Side-chain swaps in an antibody Fv against a VOC domain-containing protein

The target is a VOC domain-containing protein: MLSSAPVFSSYSVNSLNEAKTFYQQVLGLSVTESPEPMGVLQLQLTGGHNIIIYPKKNHVPATFTVLNFKVKDVEATVDALAAKGVVFEHYTGEIQTDAKGIMRGNGPVIAWFKDPAGNILSVIQE

The starting Fv, with VH and VL each numbered sequentially: VH: QVQLQESGPGLVKPSETLSLTCTVSGFSVIGRNLHWVRQAPGKGLEWLGVIKYDGKTDYNTPFTSRLTISVDTSKNQFSLKLSSVTAADTAVYYCARFYFLVLDHWGQGTLVTVSS VL: EIVLTQSPDFQSVTPKEKVTITCRASQSVEFNLHWYQQKPDQSPKLLIKHASLLNSGIPSRFSGSGSGTDFTLTINSLEAEDAATYYCQQSYALPFTFGQGTKLEIK

Every structure and binding outcome here comes from computation, not measurement.

VH Y99, in CDR-H3, rests against V87 in a target loop. Should the VH Y99Q variant be expected to bind worse than the starting design, our first reference?

Prediction: No, it should bind better. The glutamine only grazes target K84, G85 and V87, while neighboring VH F100 gains a backbone-to-backbone hydrogen bond with target G85 and loses contact with target D115. Removing the bulky ring may let the main chain settle against the target. This variant becomes the reference.

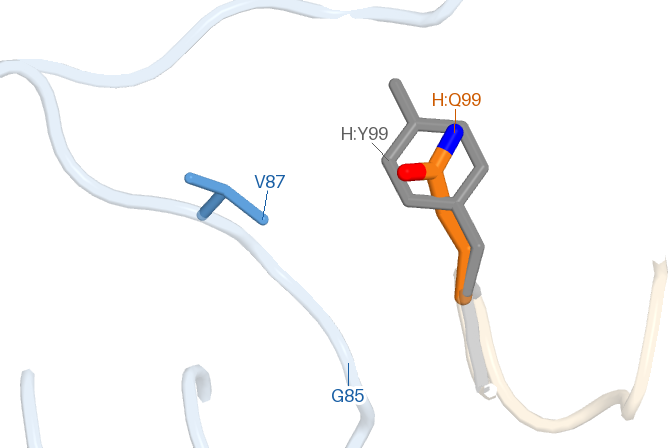
VH Y99Q beside target G85 and V87, with the old side chain gray, the new one orange and target residues blue. Here and below, any dashes link polar atoms that lie close in one sampled model; some don't hold up in repeat predictions, and the text doesn't count them.

VL N32, in CDR-L1, has no lasting contact with the target. Is predicted binding weaker or stronger with VL N32V?

Prediction: Stronger. Valine makes no lasting contact either, so the contacts do not explain the gain. An effect on the shape of the binder's own loops is possible. The swap is carried forward alongside VH Y99Q.

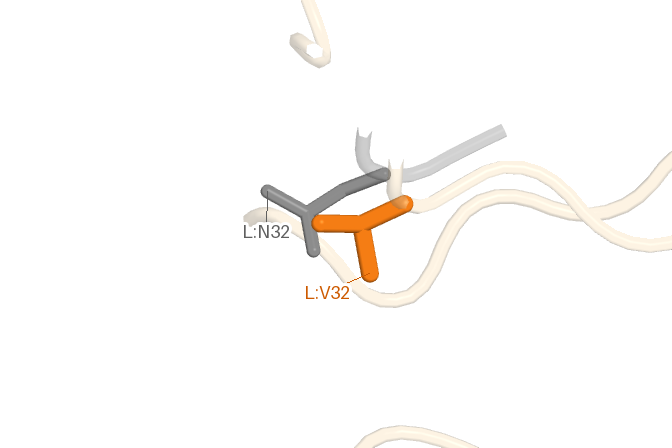
VL N32V, with no target residue close enough to be drawn.

VH Y53, in CDR-H2, lies against D79, A82 and A83 on a target helix and hydrogen bonds to the backbone and side chain of that aspartate. Does VH Y53R make a better or a worse binder in the model?

Prediction: A worse binder. Arginine forms a salt bridge with target D79, touches target A82 and K100, and hydrogen bonds to the backbone of that lysine. Holding a flexible, positive side chain beside another positive residue may cost more than the salt bridge returns. The reference keeps tyrosine.

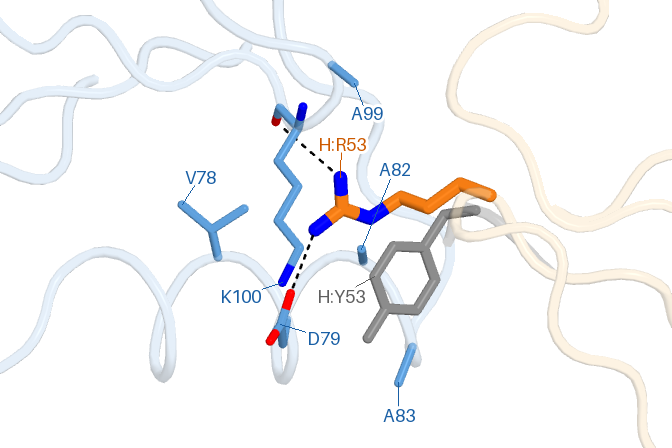
VH Y53R among target V78, D79, A82, A83, A99 and K100.

VH I30, in CDR-H1, leans on the target loop residue H90. Could VH I30V give the binder a tighter predicted hold?

Prediction: No, the hold stays similar. Valine still reaches target H90, which suggests that the extra carbon of isoleucine adds little to this contact. The reference is unchanged.

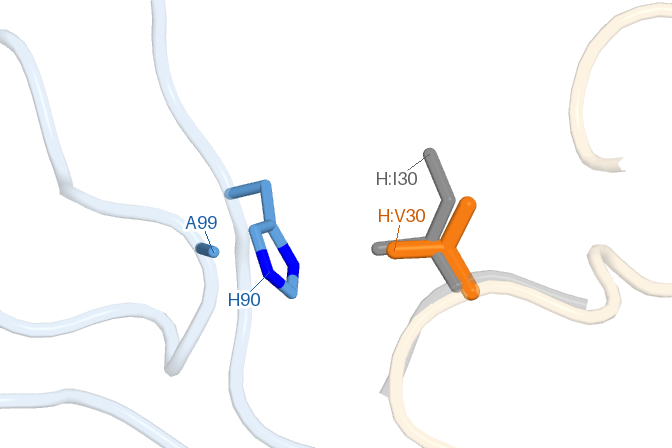
VH I30V near target H90 and A99.

VL F31, in CDR-L1, sits against Q25 on a target helix. Does VL F31E compromise modelled binding relative to the reference?

Prediction: No, it is an improvement. Glutamate stays in contact with target Q25 and adds a hydrogen bond to it. A carboxylate can accept a hydrogen bond from the glutamine amide, which probably makes it a better partner than a phenyl ring. VL F31E joins VH Y99Q and VL N32V in the reference.

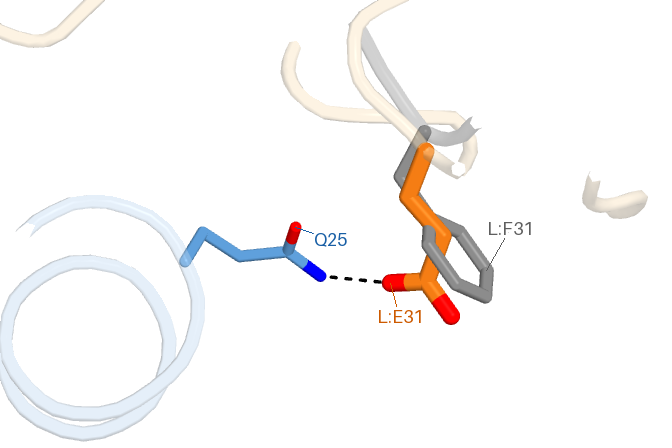
VL F31E beside target Q25.

VH R32, in CDR-H1, lies against target V87. Should we expect the VH R32Y variant to bind worse than the reference?

Prediction: No, about the same. Tyrosine takes over the contact with target V87. The positive charge seems dispensable, since either the long stem of arginine or an aromatic ring can cover a small nonpolar side chain. Arginine stays.

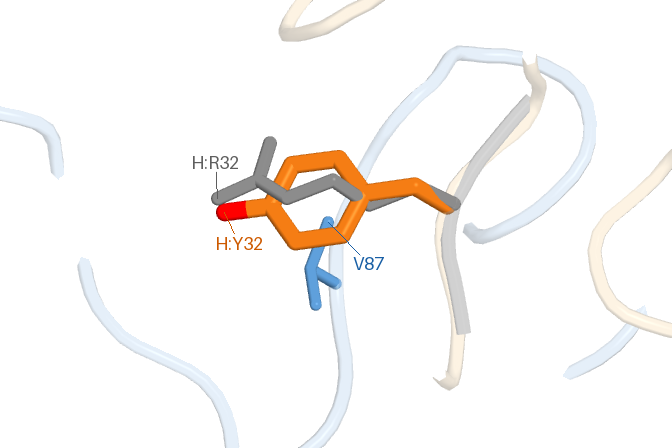
VH R32Y beside target V87.

VL K49, a framework residue, forms a salt bridge with E18 on a target helix. Weaker or stronger in the model: the binder with VL K49H?

Prediction: Weaker. Histidine hydrogen bonds to target E18, but the salt bridge is gone. Being shorter and mostly uncharged at neutral pH, it probably cannot replace the attraction between lysine and glutamate. The swap is dropped.

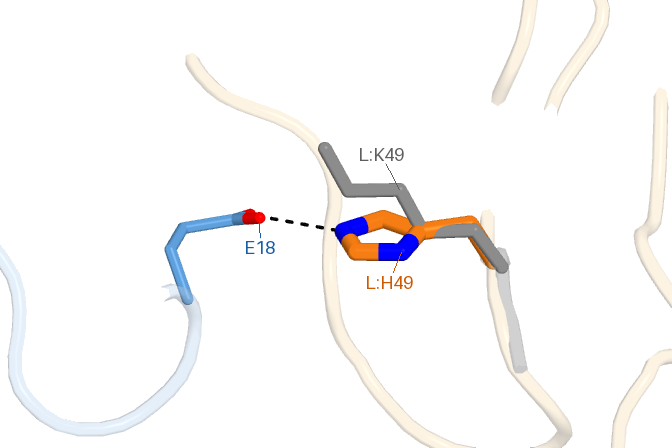
VL K49H beside target E18.

VH F100, in CDR-H3, nestles against target F22, V86 and P116, while its backbone hydrogen bonds to the backbones of target K84 and G85. Would you expect VH F100W to make a better or a worse binder?

Prediction: Neither; it stays comparable. Tryptophan keeps all of these interactions and also reaches target V26 and D115. This largely nonpolar patch appears to have room for a bigger ring, although the added contact brings no clear benefit. Phenylalanine remains in the reference.

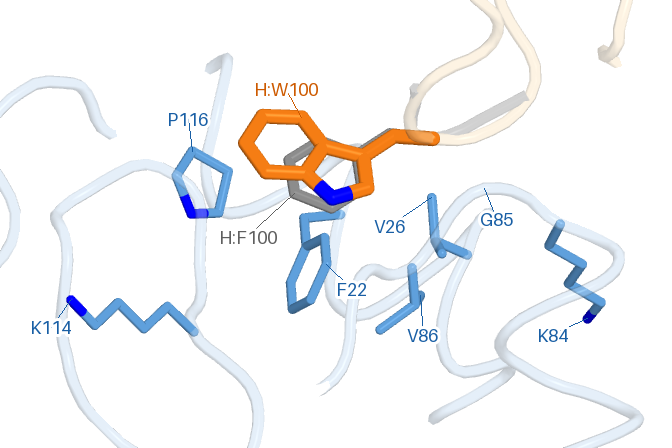
VH F100W among target F22, V26, K84, G85, V86, K114 and P116.

Return to VH R32 and its contact with target V87. Could VH R32G tighten the computed hold on the target?

Prediction: No, a far looser hold. Glycine has no stable contact with the target, and the losses spread: VH I30 leaves target H90, and VH Y53 loses its hydrogen bond to the side chain of target D79. Removing the side chain likely both uncovers target V87 and makes CDR-H1 more flexible, unsettling its neighbors. The reference keeps arginine.

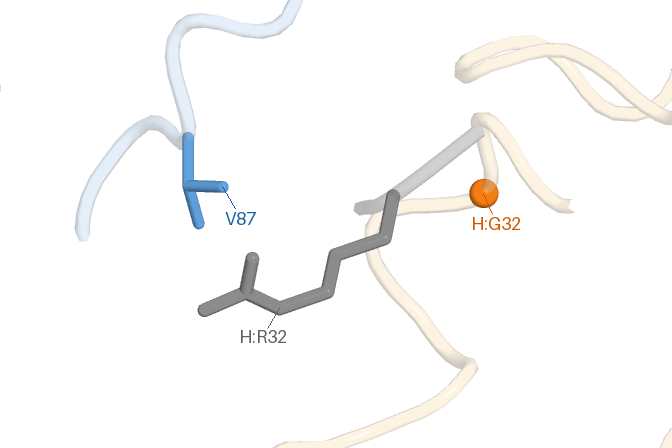
VH R32G beside target V87.

VH N33, also in CDR-H1, hydrogen bonds to the backbone of target A82. Does VH N33R compromise predicted binding?

Prediction: Yes, it does. Arginine keeps that hydrogen bond and presses against target A82 and A83, and VH Y53 now touches target K100. Across the interface, however, VL E31 loses its close packing with target Q25, as does VL L53 with target T21. The long side chain may shift how the whole Fv sits, so local gains come at the expense of VL. Asparagine stays.

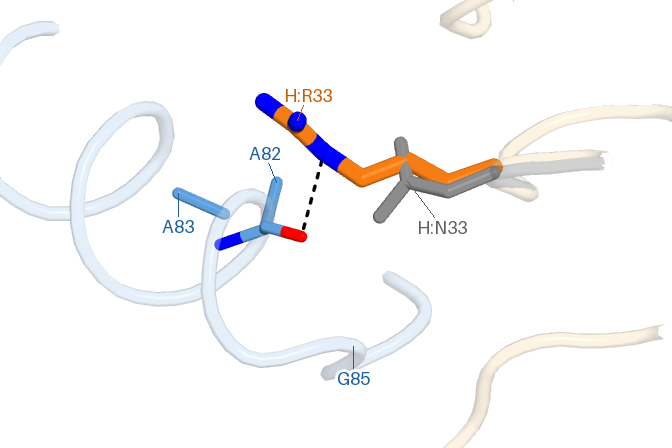
VH N33R near target A82, A83 and G85.

The ring of VH F100 meets target F22, V86 and P116. Should the VH F100Q variant be expected to bind worse than the reference?

Prediction: Yes, worse than the reference. Glutamine preserves the backbone hydrogen bonds with target K84 and G85 and still touches target F22, but it gives up target V86 and P116. A polar amide is probably a poor substitute for a broad ring on this hydrophobic surface. The swap is not kept.

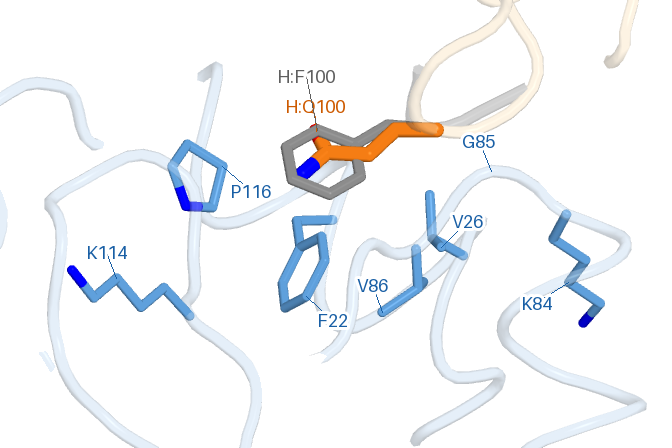
VH F100Q among target F22, V26, K84, G85, V86, K114 and P116.

VL V32 makes no persistent contact with the target. Is computed binding weaker or stronger with VL V32N, which restores the starting residue?

Prediction: Weaker. Asparagine again finds no steady partner on the target, and although VH L101 gains a contact with target Q25, that does not account for the decline. The result agrees with the earlier swap in the other direction, now with glutamate next door at VL position 31. Valine is retained.

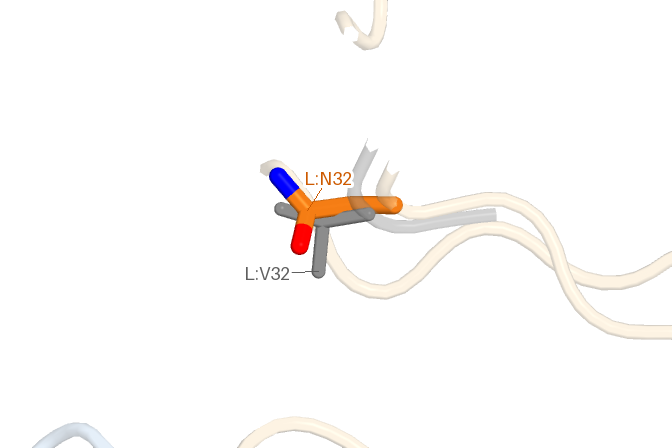
VL V32N, with no target residue near enough to be shown.

VH N33 uses its small amide to bond with the backbone of target A82. Does the model make VH N33I a better or a worse binder?

Prediction: A far worse binder. Isoleucine touches target A83, but the bond to target A82 disappears, as does the backbone hydrogen bond between VH F100 and target G85. A side chain that branches close to the main chain may fit badly here and disturb the neighboring CDR-H3. The reference is unchanged.

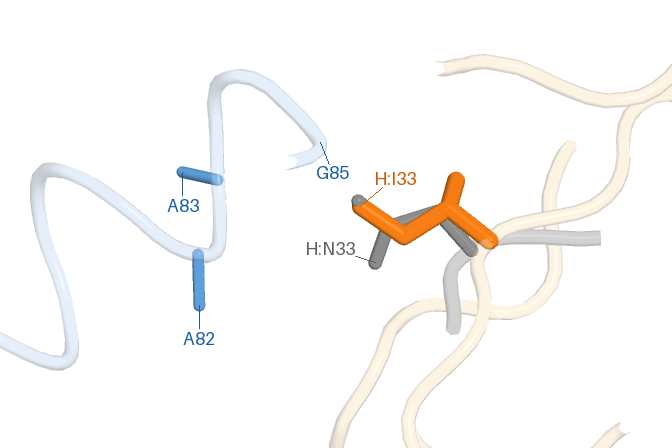
VH N33I near target A82, A83 and G85.

VH Y53 covers target D79, A82 and A83 and hydrogen bonds to the aspartate. Could VH Y53L give a tighter hold in the model?

Prediction: No, the hold stays similar. Leucine rests on target A82 and K100 without those hydrogen bonds. Elsewhere, VH D54 comes close to the like charge of target D79, and VH L101 picks up target Q25. The tyrosine's hydrogen bonds thus seem replaceable, which suggests that arginine's trouble here lies more in its charge or flexibility. Tyrosine stays.

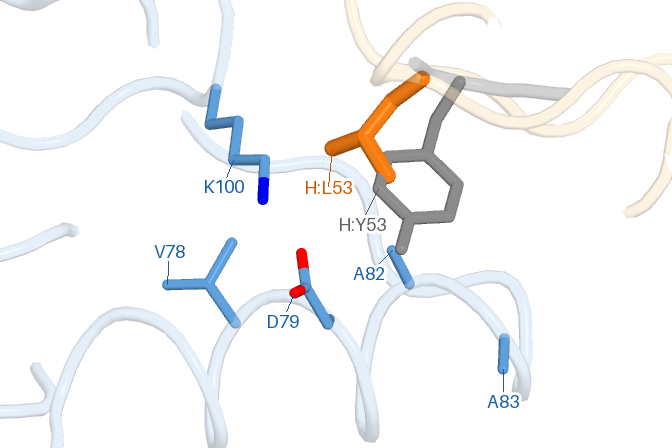
VH Y53L among target V78, D79, A82, A83 and K100.

VH L101, in CDR-H3, touches target V26 and K84 and shares a backbone hydrogen bond with that lysine. Is VL-side or VH-side chemistry so finely tuned that the small swap VH L101V compromises predicted binding?

Prediction: Yes, it compromises it. Valine keeps the contact and the hydrogen bond with target K84 but no longer reaches target V26. Both side chains are hydrophobic, so leucine's extra length is the likely difference. The reference keeps leucine.

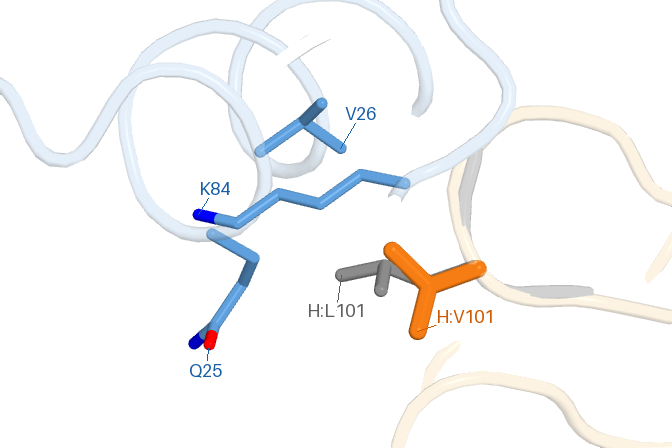
VH L101V near target Q25, V26 and K84.

Consider again VH N33, with its hydrogen bond to the backbone of target A82. Should we expect the VH N33Y variant to bind worse than the reference?

Prediction: No, about the same. Tyrosine trades the hydrogen bond for contact with target A82 and A83, while VH Y53 gains target V78 and K100, and VH L101 gains target Q25. The added packing may make up for the lost bond. Unlike arginine and isoleucine, tyrosine costs no contacts elsewhere, which may be what matters most at this position. The swap is not carried forward.

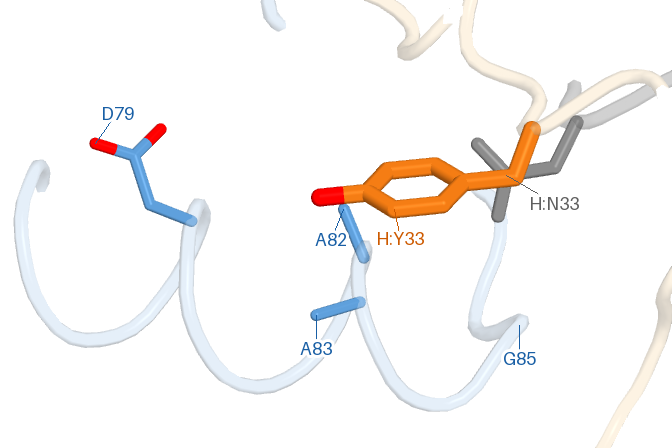
VH N33Y near target D79, A82, A83 and G85.

VH F100 combines ring contacts to target F22, V86 and P116 with backbone bonds to target K84 and G85. Weaker or stronger in the model: the binder with VH F100I?

Prediction: Far weaker. Isoleucine still touches target F22 and V86 and bonds to target G85, but it loses target P116 and the backbone bond with target K84. VL E31 also stops packing against target Q25, and VL L53 against target T21. Since even polar glutamine fares less badly, hydrophobicity alone seems insufficient; the branched shape probably disturbs the backbone pairing that the other side chains preserve. Phenylalanine stays.

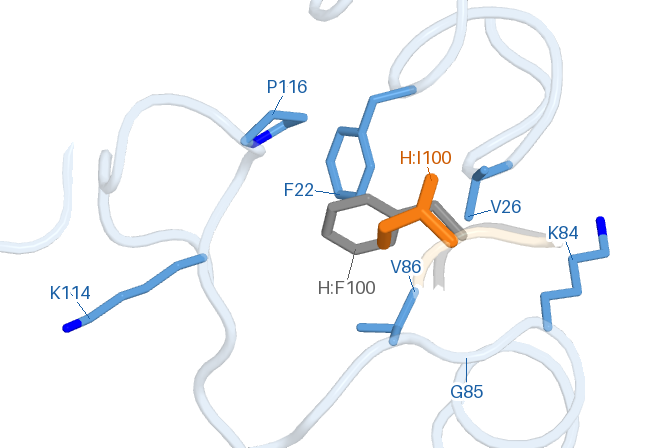
VH F100I among target F22, V26, K84, G85, V86, K114 and P116.

The best design overall carries VH Y99Q, VL F31E and VL N32V. It is predicted to bind far better than the starting design, and its interface is modelled with confidence.

Its sequence: VH: QVQLQESGPGLVKPSETLSLTCTVSGFSVIGRNLHWVRQAPGKGLEWLGVIKYDGKTDYNTPFTSRLTISVDTSKNQFSLKLSSVTAADTAVYYCARFQFLVLDHWGQGTLVTVSS VL: EIVLTQSPDFQSVTPKEKVTITCRASQSVEEVLHWYQQKPDQSPKLLIKHASLLNSGIPSRFSGSGSGTDFTLTINSLEAEDAATYYCQQSYALPFTFGQGTKLEIK

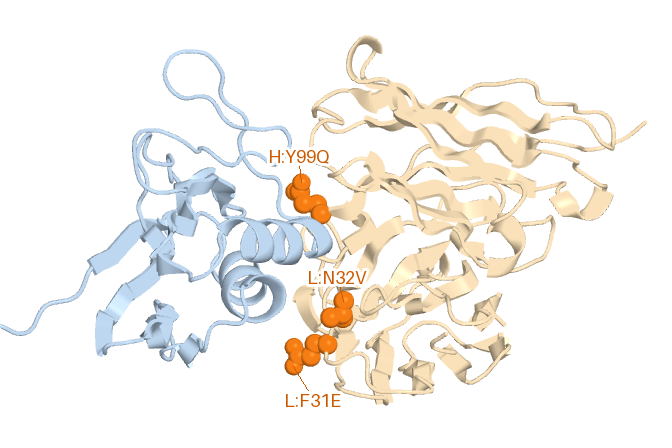
The whole final complex, with the target pale blue, the binder pale orange and the side chains that differ from the start as orange spheres.

The predictions favor a binder whose CDR-H3 backbone pairs with target K84 and G85. Around that pairing, they favor an aromatic ring, phenylalanine or tryptophan, at VH 100 to cover target F22, V86 and P116, the reach of leucine at VH 101 to meet target V26, and glutamine over tyrosine at VH 99.

In the other VH loops, they favor a substantial side chain at position 32 over target V87, with arginine and tyrosine comparable. Against the target helix bearing A82, asparagine or tyrosine suits VH 33, and uncharged tyrosine or leucine suits VH 53. Either isoleucine or valine serves at VH 30. On VL, they favor lysine at 49 for the salt bridge with target E18, glutamate at 31 to hydrogen bond with target Q25, and valine at 32, for reasons the contacts leave open.

The swaps to avoid, on these predictions, are above all glycine at VH 32 and isoleucine at VH 33 or VH 100, followed by arginine at VH 33 or VH 53, glutamine at VH 100, valine at VH 101, histidine at VL 49 and asparagine at VL 32.